Design review of a minibinder against Helicobacter pylori bL25

Target, large ribosomal subunit protein bL25: MLEGVIRESITKANAKALKKDGYLIANVYGKGVENVNGAFKLNPFIKYLKEKKHLIFPVKLGDKTFEVVVQEYQKNPVTNELIHVDLLAVTKGVKSKFKVPVKHQGTPVGLKNKGILMLSKKRISVECAPEHLPDHYLVDVTPLDVNESILVRDLEKHENVKILDHDSIAVIGVIKAK

Starting binder, 76 residues: GDEDDDEEVPFSSIPPAVRELFWQLGMPPVDPMGEEVDPDTMTRREIRRNARELLELIPDDEDNRELRAALRRLLQ

Predicted structure:
């Protein structure tokens, strides 16, 4: 479990000092959750993000534990290091809106016909309680030839998860490269 | 060749047409929100593996001559 510290001061000077000391600034918020201004050691946070298997993950700030998703982040444009994250806290049984990433697998048959994949929709908007939240929508692109697409309606169905995006929107397809 | 397999090469230095095809071959890295993104770098080992795979998949014909030549250069 990631453990961080609660910031007693939310000034720009405090943020700058923490970043200089190798900390990532983090804000935890959510329905029915008091806003928490925190920080985590950057390198352990990055390692955890790379190793975790689930979209929702636990964090500890002070004496409280939260189940969170990364809702937004900022990187330093020069160093490409993560400098700030917004963490949406979730509560069992309480519906929230989430954006679930699309992941692809396989190599499309259309590659032999100068096809390239085009990921048209990187995330799927859903509404559900956190216990029903899928970690990703996995899409097998192997059968796709040039000019074929997988639409939102084609995605795996999950009980108690409402997809908010329109059925006919393309998620991923194969287009002819020039 | 194999001696530099661990060398990291900027993804932006790979020819654009090849970059698009490399994206198709595997599971790309993800950002903190889980979205598939281009890698910052690839090792030469990864580049060679992907180039070999593409050379096996892409037809050896006139339409693909320049693309296949670019892939072969990446094997060097």
């Amino acid at each position: 479990m990631l453990e961080g510290v609660i910031r007693e001061s939310i000034t720009k000077a405090n943020a700058k000092a923490l970043k200089k000391d190798g900390y990532l600034i983090a804000n935890v918020y959510g329905k029915g959750v008091e806003n928490v201004n925190g920080a985590f050691k950057l390198n352990p946070f990055i390692k955890y993000l790379k190793e975790k298997k689930h979209l929702i993950f636990p964090v500890k700030l002070g004496d409280k534990t939260f189940e969170v998703v990364v809702q937004e982040y900022q990187k330093n444009p020069v160093t490409n290091e993560l400098i700030h994250v917004d963490l949406l806290a979730v509560t069992k049984g309480v519906k929230s809106k989430f954006k679930v990433p699309v992941k692809h697998q396989g190599t499309p048959v259309g590659l032999k016909n100068k096809g390239i994949l085009m990921l048209s929709k990187k995330r799927i908007s859903v509404e559900c309680a956190p216990e029903h939240l899928p970690d990703h929508y996995l899409v097998d692109v192997t059968p796709l030839d040039v000019n074929e697409s997988i639409l939102v309606r084609d995605l795996e169905k999950h009980e108690n998860v409402k997809i908010l995006d329109h059925d006919s929107i393309a998620v991923i397809g194969v287009i002819k490269a020039k | 060749g194999d001696e530099d397999d661990d060398e990291e090469v900027p993804f932006s230095s790979i020819p654009p047409a090849v970059r698009e095809l490399f994206w198709q071959l595997g599971m790309p890295p993800v950002d903190p929100m889980g979205e598939e993104v281009d890698p910052d770098t690839m090792t030469r080992r990864e580049i060679r593996r992907n180039a070999r795979e593409l050379l096996e998949l892409i037809p050896d014909d006139e339409d693909n001559r320049e693309l296949r030549a670019a892939l072969r250069r990446l094997l060097q």

The starting binder spanned two parts of the target. Its two helices gathered around target L111, with the first also reaching target H104, I116 and L117. The loop between them lay across target L49, V70, Y73 and R123, and the loop after them reached target K112 and K114. All structures and binding effects described here were computed, and none was measured. Each mutant was made from the reference, meaning the best design up to that point, and was compared with it. Swaps always refer to the binder.

The first mutant combined W23Y, L25A and P32H. W23 had rested on target H104 and L117, L25 had grazed target T107, and P32 had sat against target L49, Y73 and L82. The mutant was a better predicted binder and became the reference. In a shifted pose, H32 hydrogen-bonded to the backbone of target K52, A25 lay lightly against the target near P108, and Y23 had no steady contact. Binder Q24 gained a backbone-to-backbone hydrogen bond with target L117. The new seating may explain the gain, but no single swap could be credited.

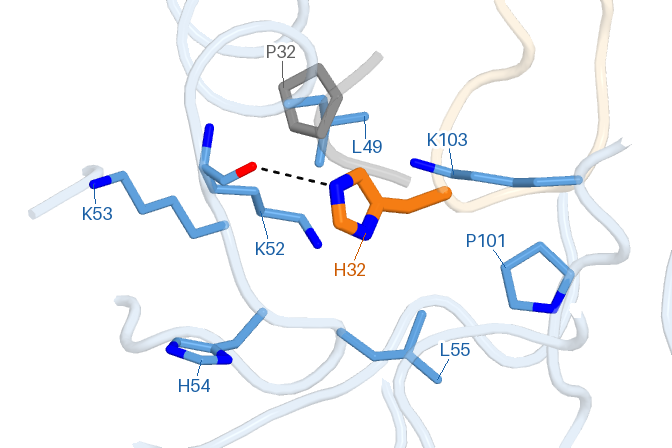
P32H near target L49, K52 and L55, with the old binder laid onto the new pose, the old side chain gray, the new one orange and target residues blue. The close-ups each come from a single predicted structure, whose polar contacts are dashed; the description keeps to bonds found in a majority of the models.

M33L changed a methionine lying on target V70, Y73 and L82. The swap was computed to be favorable and was carried forward. Leucine kept all three partners, although binder H32 lost its bond to the target K52 backbone. A branched, less flexible side chain probably suited this hydrophobic patch better.

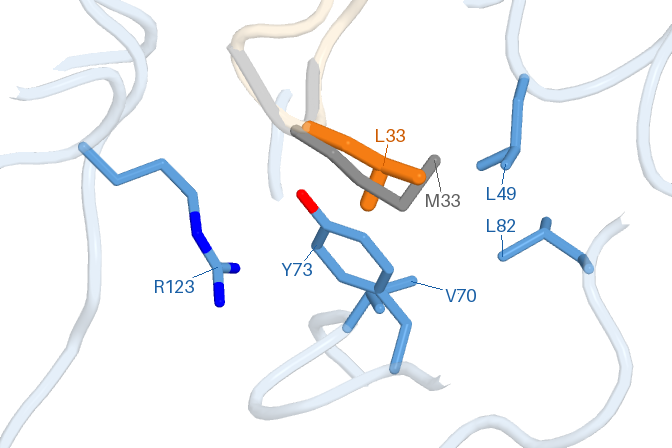
M33L with target V70, Y73 and L82.

E36P, L57V and D63E came together. E36 had touched target L119, L57 had covered target T107, L111 and K112, and D63 had formed a salt bridge with target K114. The set was expected to hurt badly. P36 still met L119, but V57 reached only L111, and both E63 and binder D61 lacked salt bridges to K114. The thinner contact around the second helix was a plausible cause.

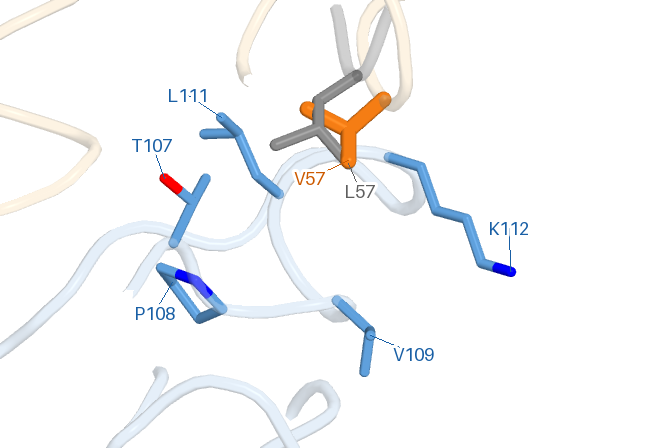
L57V beside target T107, L111 and K112.

S12E altered a loop serine with no steady target contact. It gave a far poorer predicted binder. The glutamate made no contact either, yet binder Q24 and G26 lost their backbone hydrogen bonds to target L117 and H104. Local contacts did not explain this indirect effect.

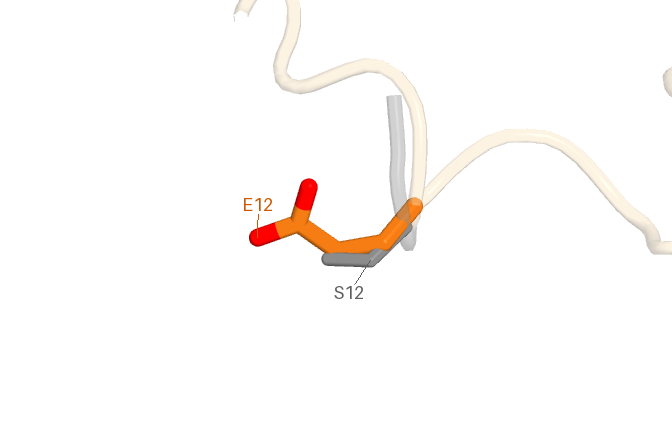
S12E, with no target residue close enough to be drawn.

Another mutant carried Q24E, D31P and E35M. Q24 had leaned on target I116 while bonding to the L117 backbone, D31 had brushed target P101 and K103, and E35 had a hydrogen bond to target Y73 and a salt bridge to K122. The combination was computed to be strongly unfavorable. No reliable pose emerged, so the loss of the acid at 35 and a stiffened loop were only possible reasons.

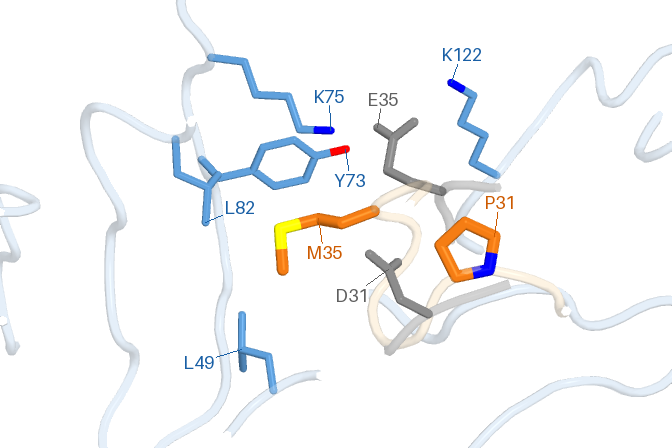
E35M and D31P with target Y73, K75 and K122.

D63R replaced the aspartate paired with target K114. This was expected to hurt severely. Arginine put a positive charge beside the lysine, and binder P59 and D61 also lost their hold on it. Repulsion most likely displaced that part of the loop.

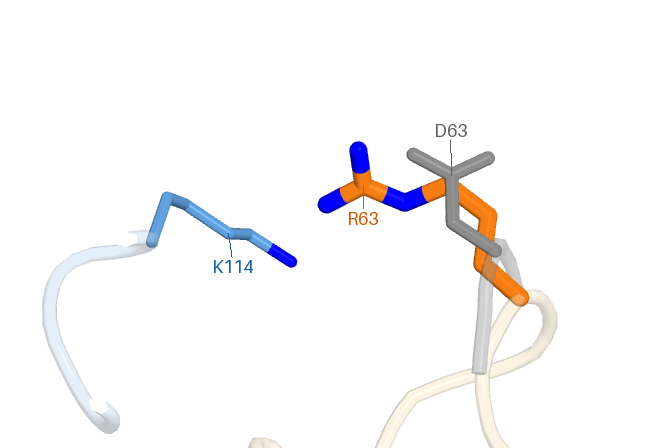
D63R beside target K114.

In the mutant with A25G, V30L and I58F, A25 had lightly touched the target around P108, V30 had rested on target K103, and I58 had skimmed target L111. The result was a much poorer predicted binder. The pose moved, taking L30 to target L119 and F58 to target K112, while binder H32 left target K52. Larger side chains at 30 and 58, or a helix loosened by glycine, could have been responsible.

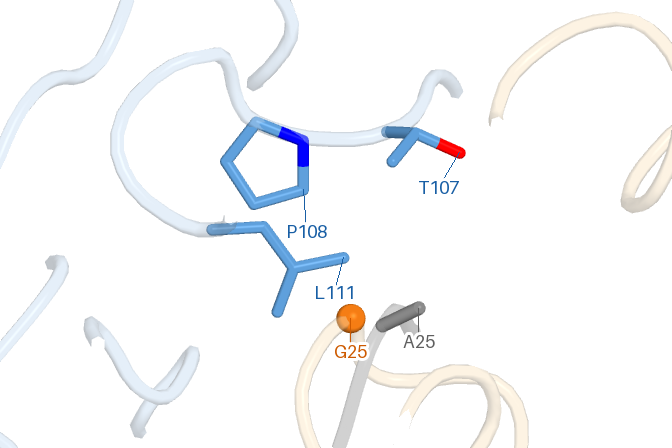
A25G near target T107, P108 and L111.

G26L changed the glycine just after the first helix, whose backbone hydrogen-bonded to target H104. The swap was computed to be highly unfavorable, and the complex could no longer be placed with confidence. The position may have lacked room for a side chain, or needed a backbone turn that glycine makes most easily.

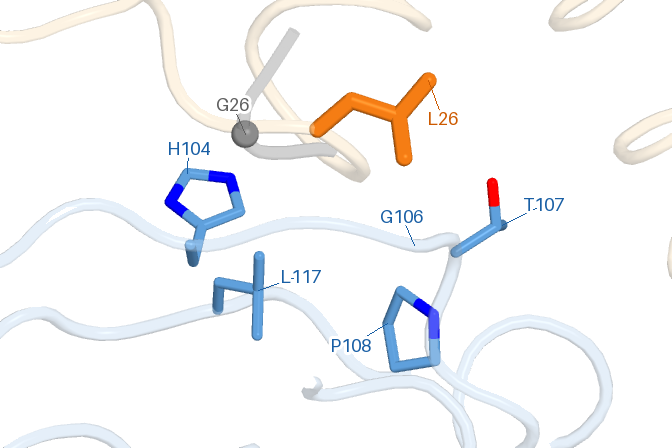
G26L with target H104, G106, T107 and L117.

A25V, L33F, E36A and L57M were tried as a group. A25 had grazed the target around P108, L33 had occupied the target's V70, Y73 and L82 patch, E36 had met target L119, and L57 had covered target T107, L111 and K112. Together they were expected to hurt considerably. F33 and M57 kept those partners, but A36 lost contact, V25 brushed only target G106 and T107, and binder Q24 lost its backbone bond to target L117. Extra bulk at 25 may have nudged the helix out of place.

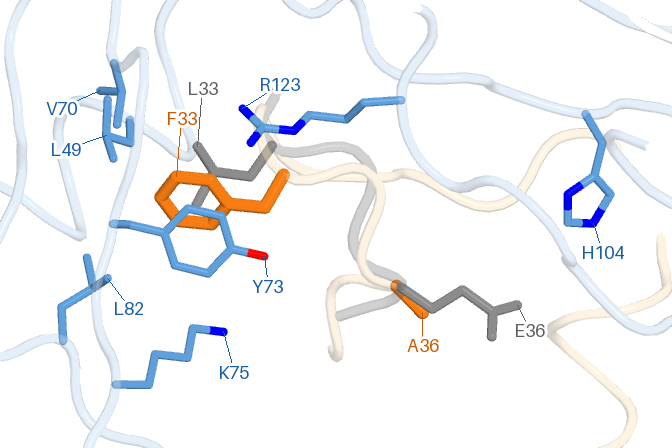
L33F and E36A with target V70, Y73, L82 and H104.

A25W, L33E and E53Q changed the alanine near target P108, the leucine on target V70, Y73 and L82, and a glutamate hydrogen-bonded to target T107. This was a far poorer predicted binder, with no dependable pose. Crowding by tryptophan and a charge on a hydrophobic patch were both reasonable suspects.

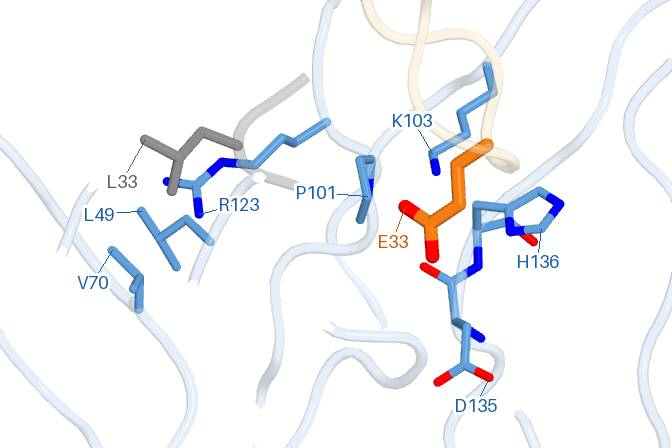
L33E, laid onto the reference pose, with target L49, V70 and R123.

Of the residues changed by F11Y, E20R, P28L and E36I, only E36 had a steady contact, with target L119. The set was expected to help, and this mutant became the reference. I36 lay on L119, L28 brushed target H104, and binder A25 settled onto target L111, while Y11 and R20 made no steady contact. Isoleucine was a natural partner for a leucine, though its share of the gain was not isolated.

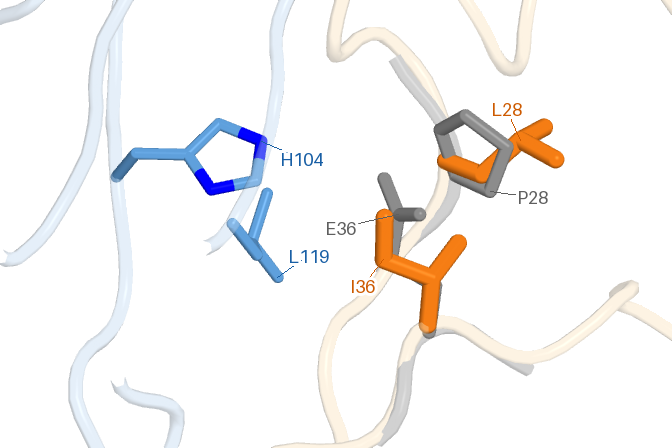
E36I and P28L with target H104 and L119.

H32F, I36E and L57V replaced a histidine now hydrogen-bonded to target K52, the isoleucine on target L119, and the leucine on target T107, L111 and K112. They were computed to be very unfavorable. F32 spread across target K52 to L55 and D135 without the hydrogen bond, and E36 still touched L119. V57 lost T107, and both binder salt bridges to target K114 disappeared. The wider aromatic contact apparently could not offset the losses.

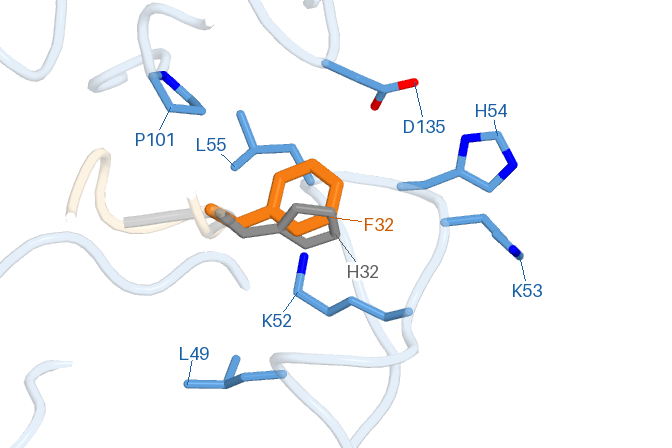
H32F with target K52, K53, H54, L55 and D135.

Q24L, L28V, H32F and L57N altered the residues that met target I116 and L117, H104, K52, and the surface around L111, respectively. The mutant was a much poorer predicted binder. L24 and V28 preserved the old contacts, and F32 again traded a hydrogen bond for broader packing. N57 lost target T107, and the salt bridges to target K114 broke again, suggesting that a shorter residue at 57 might unsettle the following loop.

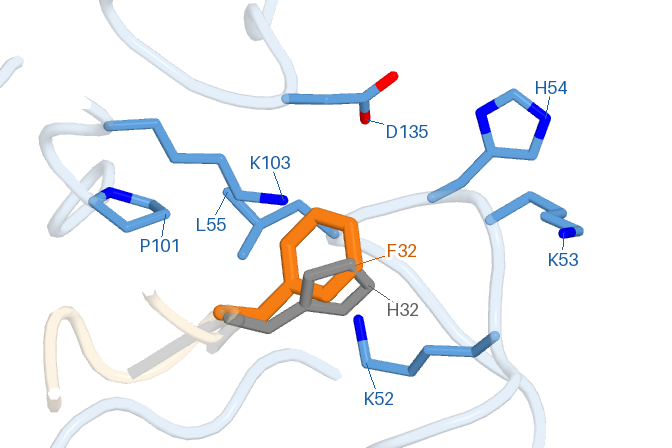
H32F with target K52, H54, L55 and P101.

Q24N, L33H and I36W changed the contacts with target I116 and L117, with the V70, Y73 and L82 patch, and with L119. The trio was expected to hurt substantially. N24 kept the backbone bond and W36 added target H104 and L117, but H33 lost L82. A polar ring probably fitted that patch poorly, although the tryptophan may also have contributed.

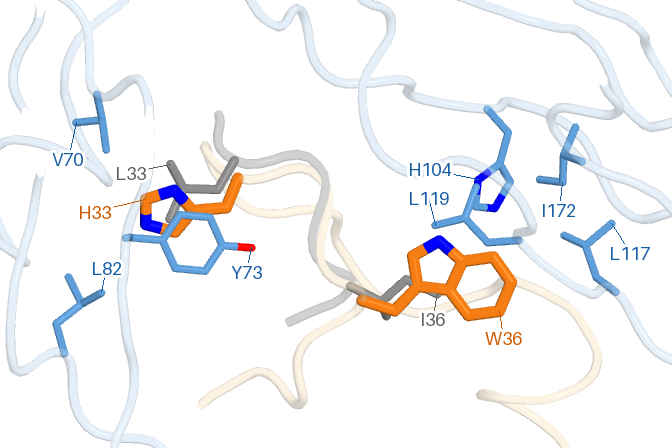
L33H and I36W with target V70, Y73, L82, L117 and L119.

E35D shortened the acid that bonded to target Y73 and K122. It was computed to be roughly neutral, and the reference stayed. Aspartate kept both polar interactions and added a salt bridge to target K75, but packed less. The carboxylate seemed to matter more than its reach.

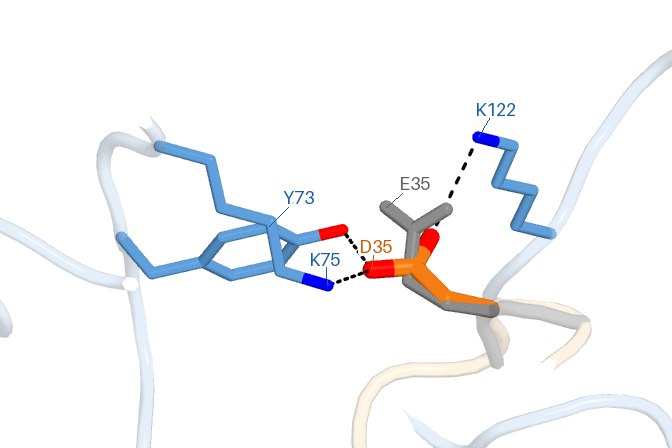
E35D with target Y73, K75 and K122.

V30I, L33D and E53Q replaced the valine on target K103, the leucine on the hydrophobic patch, and the glutamate bonded to target T107. The combination was computed to be markedly unfavorable. I30 moved to target H104, and Q53 only skimmed T107. D33 formed salt bridges with target K75 and R123 but left V70 and L82, while binder E35 lost target Y73 and binder D63 lost target K114. The new charge pairs likely did not repay these losses.

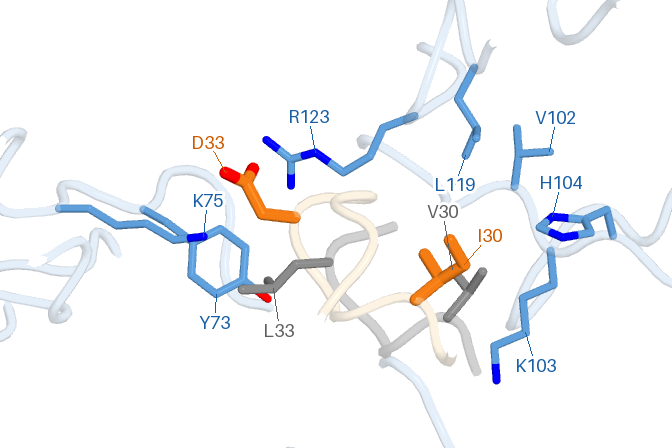
L33D and V30I with target Y73, K75, K103, H104 and R123.

Q24F, M27N, G34D and E53T were also combined. Q24 had held target I116 and L117, M27 had brushed target T107, G34 had lain lightly against target P101, L119, K122 and R123, and E53 had bonded to T107. The outcome was a far poorer predicted binder. Without a trustworthy pose, the cause could not be assigned, though a side chain at 34 may have crowded the loop.

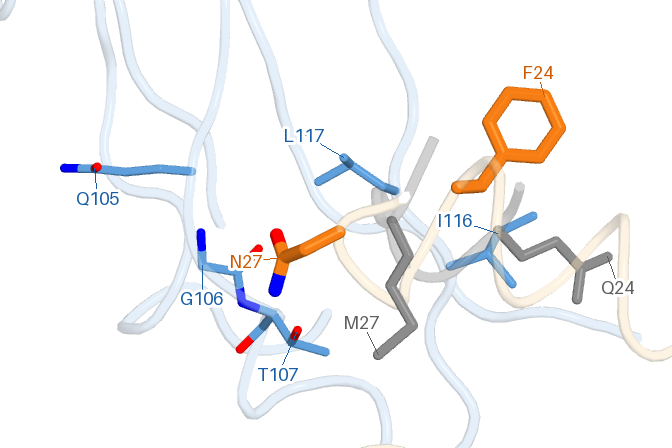
Q24F and M27N, laid onto the reference pose, with target T107, I116 and L117.

The best design carried F11Y, E20R, W23Y, L25A, P28L, P32H, M33L and E36I. It was a far better predicted binder than the start, with a confidently modelled interface.

Final binder: GDEDDDEEVPYSSIPPAVRRLFYQAGMLPVDHLGEIVDPDTMTRREIRRNARELLELIPDDEDNRELRAALRRLLQ

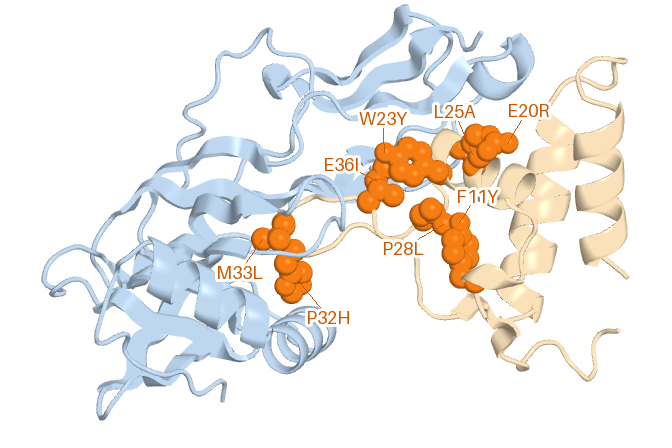
The final complex, with the target pale blue, the binder pale orange and side chains that differ from the start shown as orange spheres.

The clearest preferences came from single swaps. The predictions favored leucine at binder position 33 on target V70, Y73 and L82, and glycine at 26, bonded to target H104. They also favored aspartate over arginine at 63, which joined binder D61 in pairing with target K114. Either acid served at 35, facing target Y73 and K122.

With less certainty, because swaps were grouped, the predictions favored a small alanine at 25 and a leucine at 57 around target L111, histidine at 32 by target K52, isoleucine at 36 on target L119, and glutamate at 53 on target T107. The best design also kept the backbone of binder Q24 paired with target L117, binder V30 on target K103, and binder D40 bridged to target K50. They argued against positive charge near target K114, polar residues at 33, bulk at 25 or 26, and shorter side chains at 57, and showed that even a position off the interface, such as 12, could be costly to change.